# Single replacements in a minibinder for flavodoxin

The target is flavodoxin from Campylobacteraceae.

Target sequence: MNDLAIFYGSTSGATQEVCELIANNLSADIYDVKCANTEDFKRYNKFIFASSTYGDGALQDDWAEKINLLDEIDFHGKTVALVSIGNQERHAENFCSSIVDFLPKIKGANLVGQSELDGYKFEKSSAFINDKFIGLCVDFKGDSKWKSRVLKWCEKVKKEF

Starting binder sequence: NSAELDMAQILSRFSNEELADLGEALIERIERTSSSERKLDYAYVLENIALRLQANLDSGGGVSGEEEGAFRAFIEELRREVERVRRSQ

Predicted complex (target, then binder):
């Protein structure tokens, strides 16, 4: 069992594939949030929460159903990074916006893993704050170099866990 | 009792300008959601942003010498929004 766990919500498989790359690089346990329970969260002190974001800016459906389990977790002294997959062109007004919904649910956590724009172009993102994303934001279909973006982020965030 | 700044660890990673940008983003999300629970969650974050900005300004350290008045006006805007949301739910 690794010290870091990824909990992902994925409908089309893109978020799962990104999270599998992250897990291999950072040596993390990986959970589909659809199948997770409170005891799974309680086993860890280091977390990645990953959700796709669609045009309405909402969390992926499984995360939307499960996010309130986080209310049962004390995040003080724990470290959390956030990951989202979006589409710059198709969902330009809400690119990766859904991950801000985690902020009120991880009270006391040490939030890590801000990332750079790195040439992305979208109209609006709630997750993009003063020239940085609050987590890793990936355009899986639109960025042919998404693997390189993910690996670069892993090298940086590894030092923050 | 919720008087404490239990989001302080999260918000300490943001500059005053980043806190303001996050506040604006959450105000917008409040306007777009029909979920009372989500609105109250966002208002909680806004309240903590206002407290953090106020503490930074009161300390005099870590705040640029540029626009203190603008940040104080924004703190009042955040407080009004939090009150509005909580009254309406």
């Amino acid at each position: 069992m690794n010290d870091l766990a990824i909990f992902y919500g994925s409908t089309s498989g893109a978020t799962q594939e990104v999270c599998e790359l992250i897990a291999n690089n950072l040596s993390a346990d990986i959970y589909d949030v659809k199948c997770a329970n409170t005891e799974d969260f309680k086993r860890y002190n280091k977390f990645i929460f990953a959700s796709s974001t669609y045009g309405d800016g909402a969390l992926q459906d499984d995360w939307a159903e499960k996010i309130n389990l986080l209310d049962e977790i004390d995040f003080h002294g724990k470290t959390v990074a956030l990951v989202s997959i979006g589409n710059q062109e198709r969902h330009a007004e809400n690119f990766c916006s859904s991950i801000v919904d985690f902020l009120p649910k991880i009270k006391g956590a040490n939030l890590v893993g801000q990332s750079e724009l790195d040439g992305y172009k979208f109209e609006k993102s709630s997750a993009f704050i003063n020239d940085k994303f609050i987590g890793l934001c990936v355009d899986f279909k639109g960025d042919s170099k998404w693997k390189s973006r993910v690996l670069k982020w892993c090298e940086k965030v590894k030092k923050e866990f | 009792n919720s008087a404490e700044l239990d989001m302080a660890q999260i918000l300490s990673r943001f500059s005053n300008e980043e806190l303001a940008d996050l506040g604006e983003a959450l105000i917008e999300r409040i306007e777009r959601t029909s979920s009372s629970e989500r609105k109250l969650d966002y208002a909680y974050v806004l309240e903590n942003i206002a407290l953090r900005l106020q503490a930074n300004l009161d300390s005099g350290g870590g705040v640029s010498g540029e626009e203190e008045g603008a940040f104080r006006a924004f703190i009042e805007e955040l407080r009004r929004e939090v009150e509005r949301v909580r009254r309406s739910q």

Every structure and outcome here is a computed prediction, not a laboratory measurement.

## Arg13Phe

Binder Arg13, in the loop after helix 1, rests against target Leu111 and hydrogen-bonds to its backbone. With phenylalanine in its place, predicted affinity decreases sharply. The mutant has no reliable placement on the target, perhaps because an aromatic ring cannot supply arginine's polar contacts.

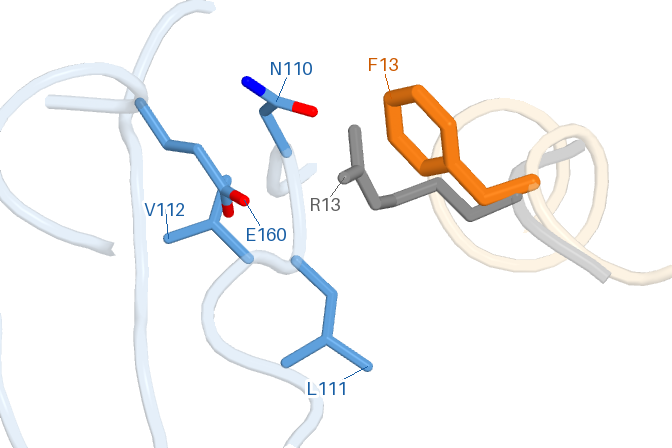
Arg13Phe laid onto the earlier pose near target Asn110, Leu111 and Glu160, with the old side chain gray, the new one orange and target residues blue. Each close-up shows one of several predicted models, with close polar atoms joined by dashes; only those that persist from model to model count as bonds in the text.

## Arg32Tyr

In binder helix 2, Arg32 only grazes target Glu93 and Asn94. Replacing it with tyrosine leaves predicted affinity essentially unchanged. Tyrosine finds no lasting partner, and although binder Arg38 gains contact with target Asp101, position 32 appears peripheral.

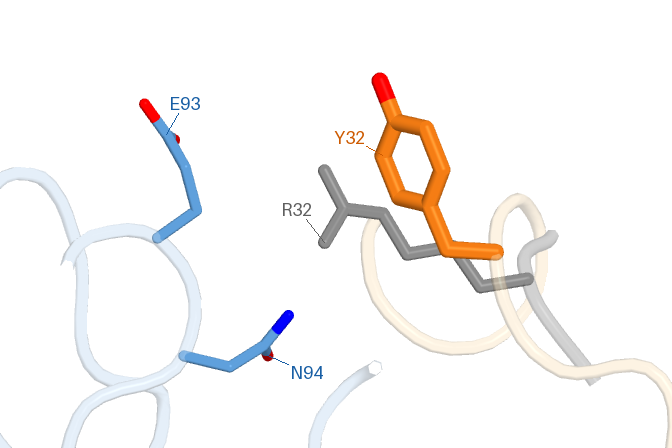
Arg32Tyr beside target Glu93 and Asn94.

## Ile10Ser

Serine replaces binder Ile10, which lies in helix 1 against target Ile106 and Leu111. Expected affinity stays about level. Serine hydrogen-bonds to the backbone of target Gly108 and Ala109, and binder Val45 reaches target Leu103. These gains may offset the lost packing.

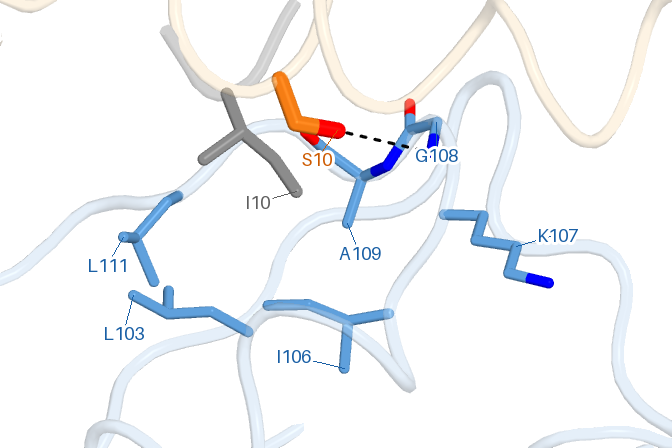
Ile10Ser with target Ile106, Gly108, Ala109 and Leu111.

## Tyr44Asp

Tyr44, in binder helix 3, leans on target Lys107. Its replacement by aspartate is predicted to diminish binding. Aspartate makes no persistent contact despite the lysine's opposite charge, probably because it is too short to cover the surface the ring reaches.

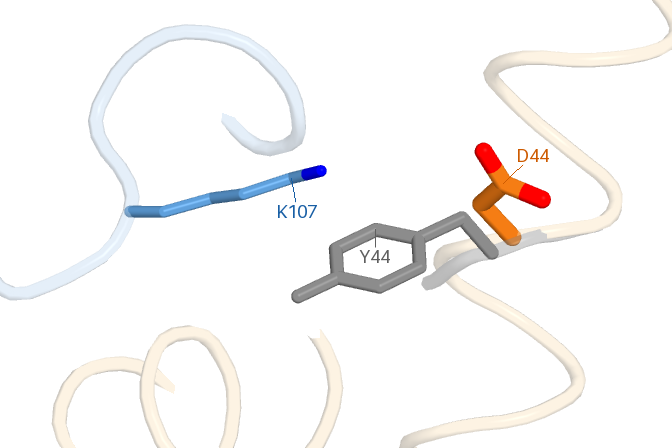
Tyr44Asp beside target Lys107.

## Leu22Tyr

Binder Leu22, in helix 2, meets the hydrophobic side chains of target Leu103 and Ile129. Tyrosine here is expected to reduce affinity greatly. No dependable bound arrangement emerges, suggesting that the site is fitted to leucine's size and shape.

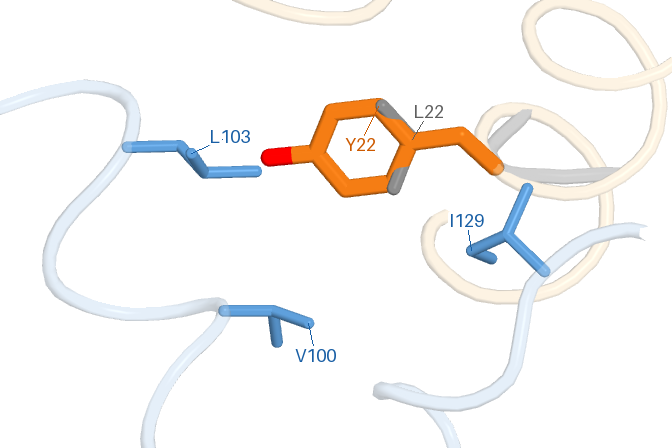
Leu22Tyr laid onto the earlier pose, with target Val100, Leu103 and Ile129.

## Glu18Gln

Glutamine replaces Glu18 of binder helix 2, which sits against target Ile129 and Asn130. Predicted affinity increases, and this mutant becomes the best design so far, on which the next replacements are made. Gln18 keeps both contacts and adds a hydrogen bond to target Gln114. The likely advantage is that an amide, similar in size to the carboxylate, can donate hydrogen bonds as well as accept them.

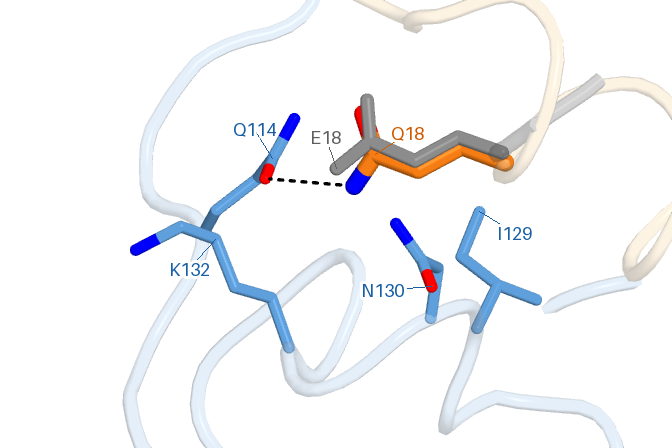
Glu18Gln with target Gln114, Ile129 and Asn130.

## Gln9Arg

In the best design so far, Gln9 of helix 1 contacts target Ala109. Arginine at this position is predicted to diminish binding markedly. It lies against target Asn110 instead, a small change that does not explain so large a loss.

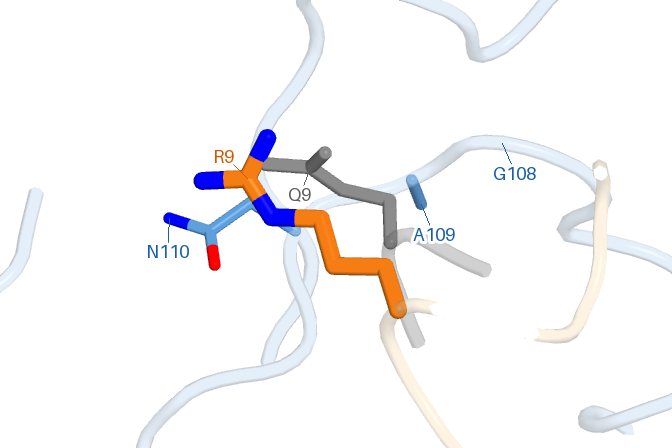
Gln9Arg near target Gly108, Ala109 and Asn110.

## Asp6Leu

Binder Asp6, in helix 1, only brushes target Lys107 and Gly108 at this stage. When it becomes leucine, predicted affinity decreases steeply, and the binder has no convincing position on the target. Such light contacts do not account for this, although losing a negative charge near the lysine may contribute.

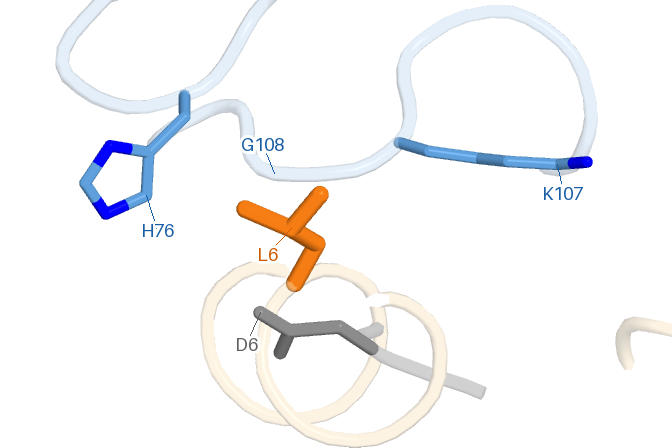
Asp6Leu with target His76, Lys107 and Gly108.

## Ile10Gly

Glycine removes the side chain with which binder Ile10 touches target Ile106 and Leu111. Predicted binding is much the same. Gly10 scarcely meets the target, but binder Arg13, Phe14 and Val45 gain contacts with target Val112, Gln114 and Leu103, respectively, which may compensate.

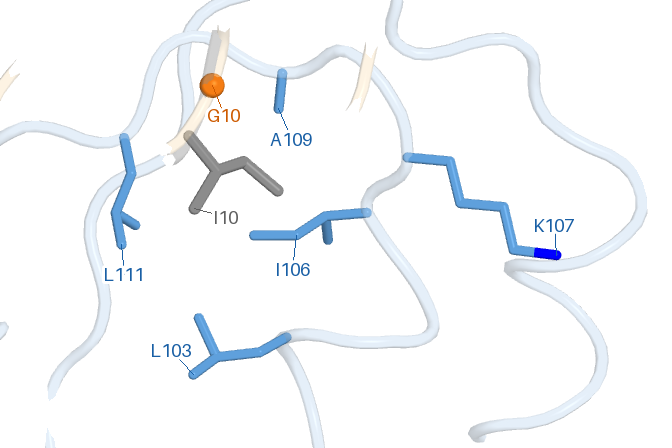
Ile10Gly near target Ile106, Ala109 and Leu111.

## Asp21Thr

Asp21, in binder helix 2, contacts target Ile129 and Asn130 and hydrogen-bonds to the latter's backbone. Threonine is expected to reduce affinity severely. Only its contact with Ile129 remains and the binder shifts, so the aspartate's hydrogen bond probably helps hold the helix in register.

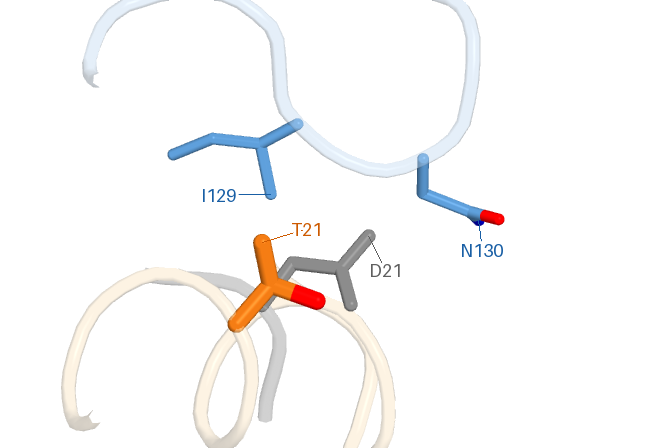
Asp21Thr beside target Ile129 and Asn130.

## Arg13Gly

In the best design so far, loop residue Arg13 hydrogen-bonds to target Asn110 and forms a salt bridge with target Glu160. Glycine brings a large decrease in predicted affinity. The binder moves, leaving Gly13 faintly touching target Ile129 and Asn130, while binder Ile10, Phe14 and Asp21 each lose packing. Together with the phenylalanine mutant, this suggests that arginine's long, charged side chain anchors the loop.

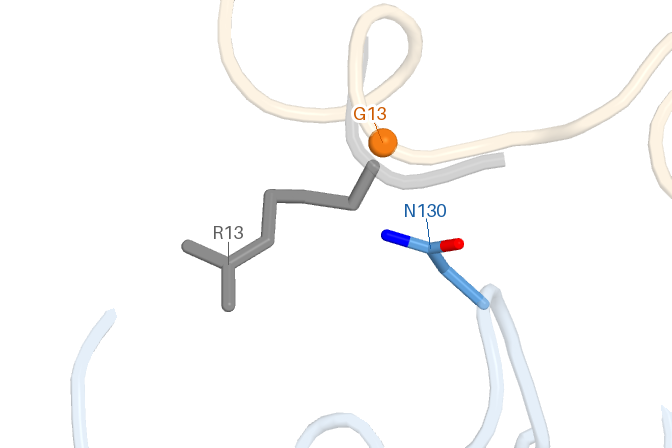
Arg13Gly near target Asn130, with the old binder laid onto the new pose.

## Tyr42Asn

Asparagine replaces Tyr42 of binder helix 3, which lies against target Asp101 and hydrogen-bonds to it. The change is predicted to diminish binding. Asn42 hardly reaches the aspartate: it can donate a hydrogen bond, but apparently not across this distance.

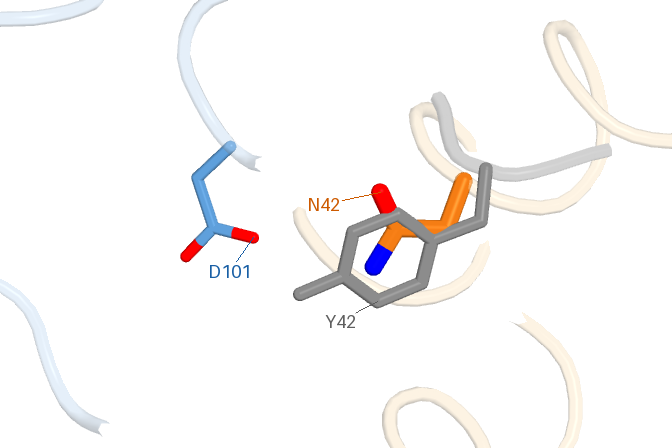
Tyr42Asn beside target Asp101.

## Ile10Thr

Binder Ile10, still against target Ile106 and Leu111, becomes threonine. This replacement is predicted to boost binding strongly, and it joins Glu18Gln in the best design so far. Thr10 retains both contacts, hydrogen-bonds to the backbone of target Gly108 and Ala109, and adds a bond from its own backbone to Ala109. Nearby, binder Gln9 bonds to target Asn110, and binder Arg13 and Phe14 engage target Gln114. Threonine probably benefits from combining serine's hydroxyl with isoleucine's branched shape, whereas glycine offers neither.

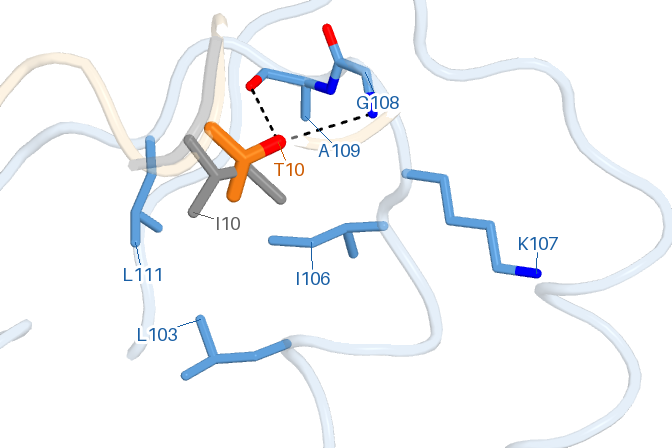
Ile10Thr with target Ile106, Gly108, Ala109 and Leu111.

## Leu26Val

Leu26, in binder helix 2, presses on target Val100. On shortening it to valine, predicted affinity decreases greatly. Val26 only skims its partner, and binder Arg13 and Phe14 lose their hold on target Gln114, as does binder Arg29 on target Ser126. Leucine's reach seems to help seat the wider interface.

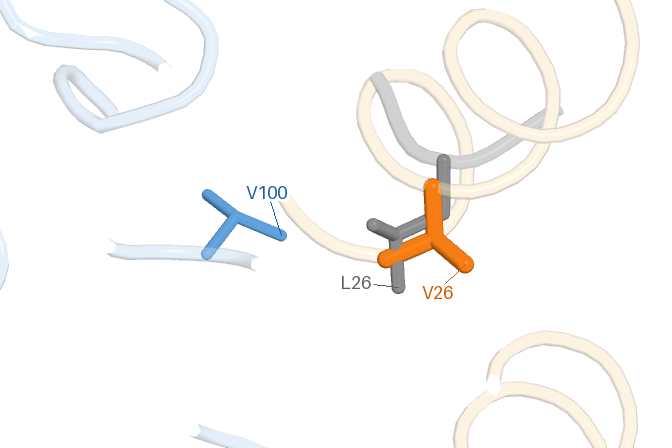
Leu26Val beside target Val100.

## Met7Asp

Met7, in binder helix 1, touches target Leu103. Aspartate is expected to enhance affinity, and it is carried forward with Thr10 and Gln18. Asp7 hydrogen-bonds to target His76, lies against Lys107 and makes a backbone-to-backbone bond with Gly108, while binder Asp6 loses its equivalent bond. A short acidic side chain plausibly suits this polar patch beside a lysine.

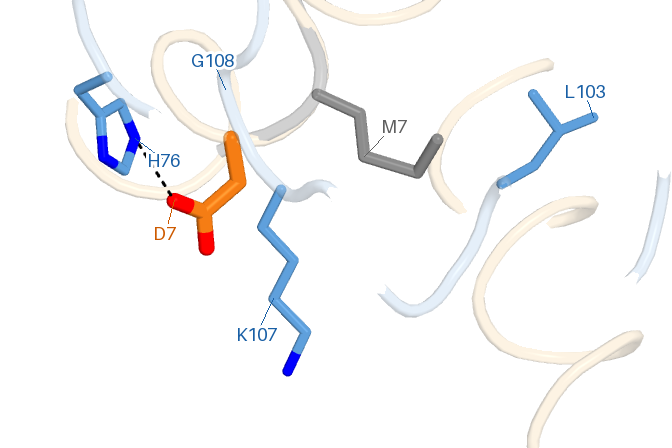
Met7Asp with target His76, Leu103, Lys107 and Gly108.

## Gln9Arg alongside Asp7 and Thr10

Binder Gln9, now resting on target Gly108, is again replaced by arginine. This time predicted affinity hardly moves, and glutamine stays. Arg9 makes only glancing contact with target Gly108 and Ala109. The hydrogen bonds from binder Asp7 and Thr10 may make helix 1 less sensitive to this position than before.

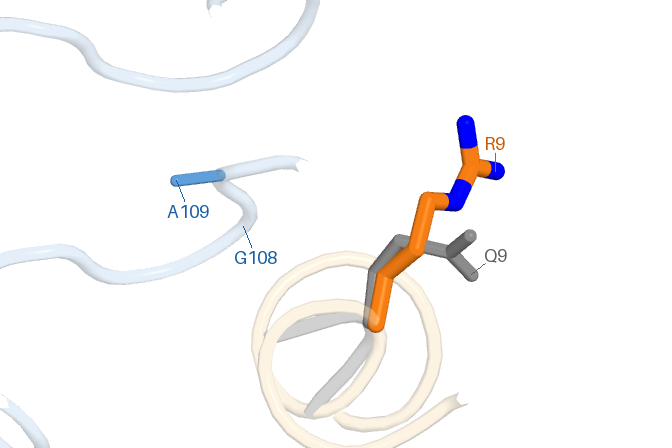
Gln9Arg near target Gly108 and Ala109.

## Leu22Val

Valine replaces binder Leu22, which still contacts target Leu103 and Ile129. The mutant is predicted to bind far more weakly and cannot be placed with confidence. Since the larger tyrosine also fares badly, the site probably requires a close steric fit as well as hydrophobicity.

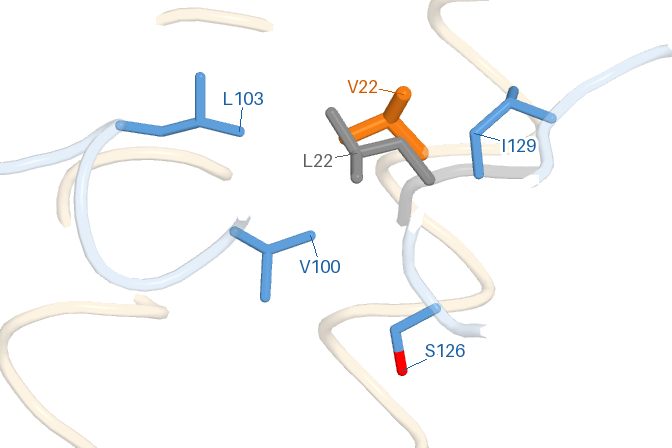
Leu22Val with target Val100, Leu103 and Ile129.

## Phe14Val

Binder loop residue Phe14 nestles among target Leu111, Gln114, Ile129 and Ile134. Exchanging it for valine is expected to reduce affinity drastically. The bound position becomes uncertain, likely because valine cannot span the largely hydrophobic surface that the ring covers.

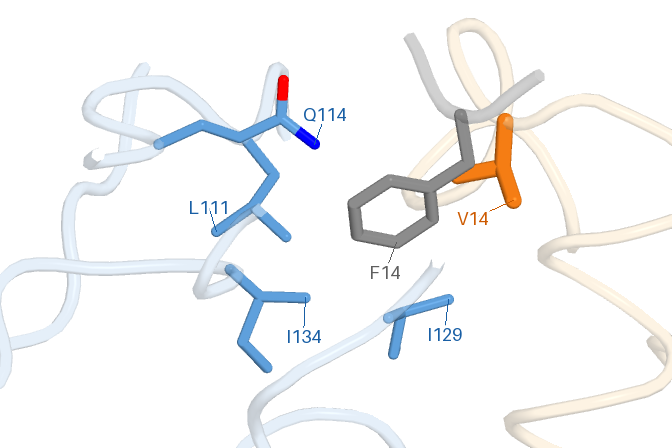
Phe14Val among target Leu111, Gln114, Ile129 and Ile134.

## The design with Met7Asp, Ile10Thr and Glu18Gln

The best design overall carries these three replacements. Its interface is modelled with confidence, and its predicted affinity is far above that of the starting binder.

Final binder sequence: NSAELDDAQTLSRFSNEQLADLGEALIERIERTSSSERKLDYAYVLENIALRLQANLDSGGGVSGEEEGAFRAFIEELRREVERVRRSQ

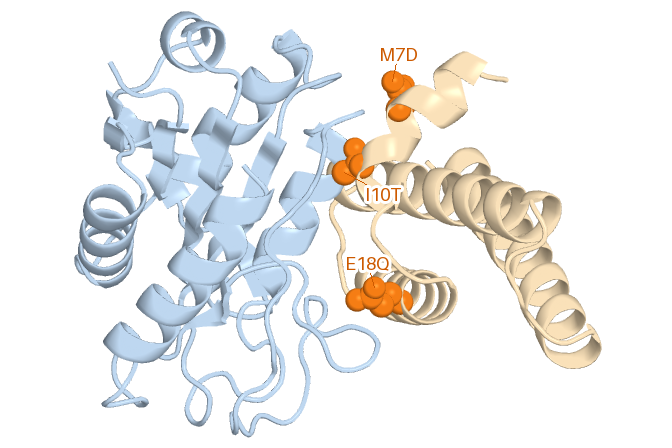
The whole final complex, with the target pale blue, the binder pale orange and the side chains of Asp7, Thr10 and Gln18 as orange spheres.

## What the predictions favor

The predictions favor a closely fitted hydrophobic center: phenylalanine at binder position 14 against target Leu111, Ile129 and Ile134, leucine at 22 against target Leu103 and Ile129, and leucine at 26 against target Val100.

Around this center, they favor polar groups with suitable reach. Binder Asp7 and Thr10 engage the target loop from Ile106 to Leu111, with threonine supplying both packing and hydrogen bonds. Binder Arg13 pairs with target Asn110 and Glu160, Gln18 with target Gln114, and Asp21 with the backbone of target Asn130. Tyrosines at binder positions 42 and 44 extend to target Asp101 and Lys107.

The changes to avoid, by these predictions, are shrinking the central hydrophobic residues or those tyrosines, enlarging Leu22 to tyrosine, removing the polar anchors at 13 and 21, and putting leucine at 6. Binder position 32 tolerates tyrosine without benefit, while arginine at 9 is tolerated only in the design that already carries Asp7 and Thr10.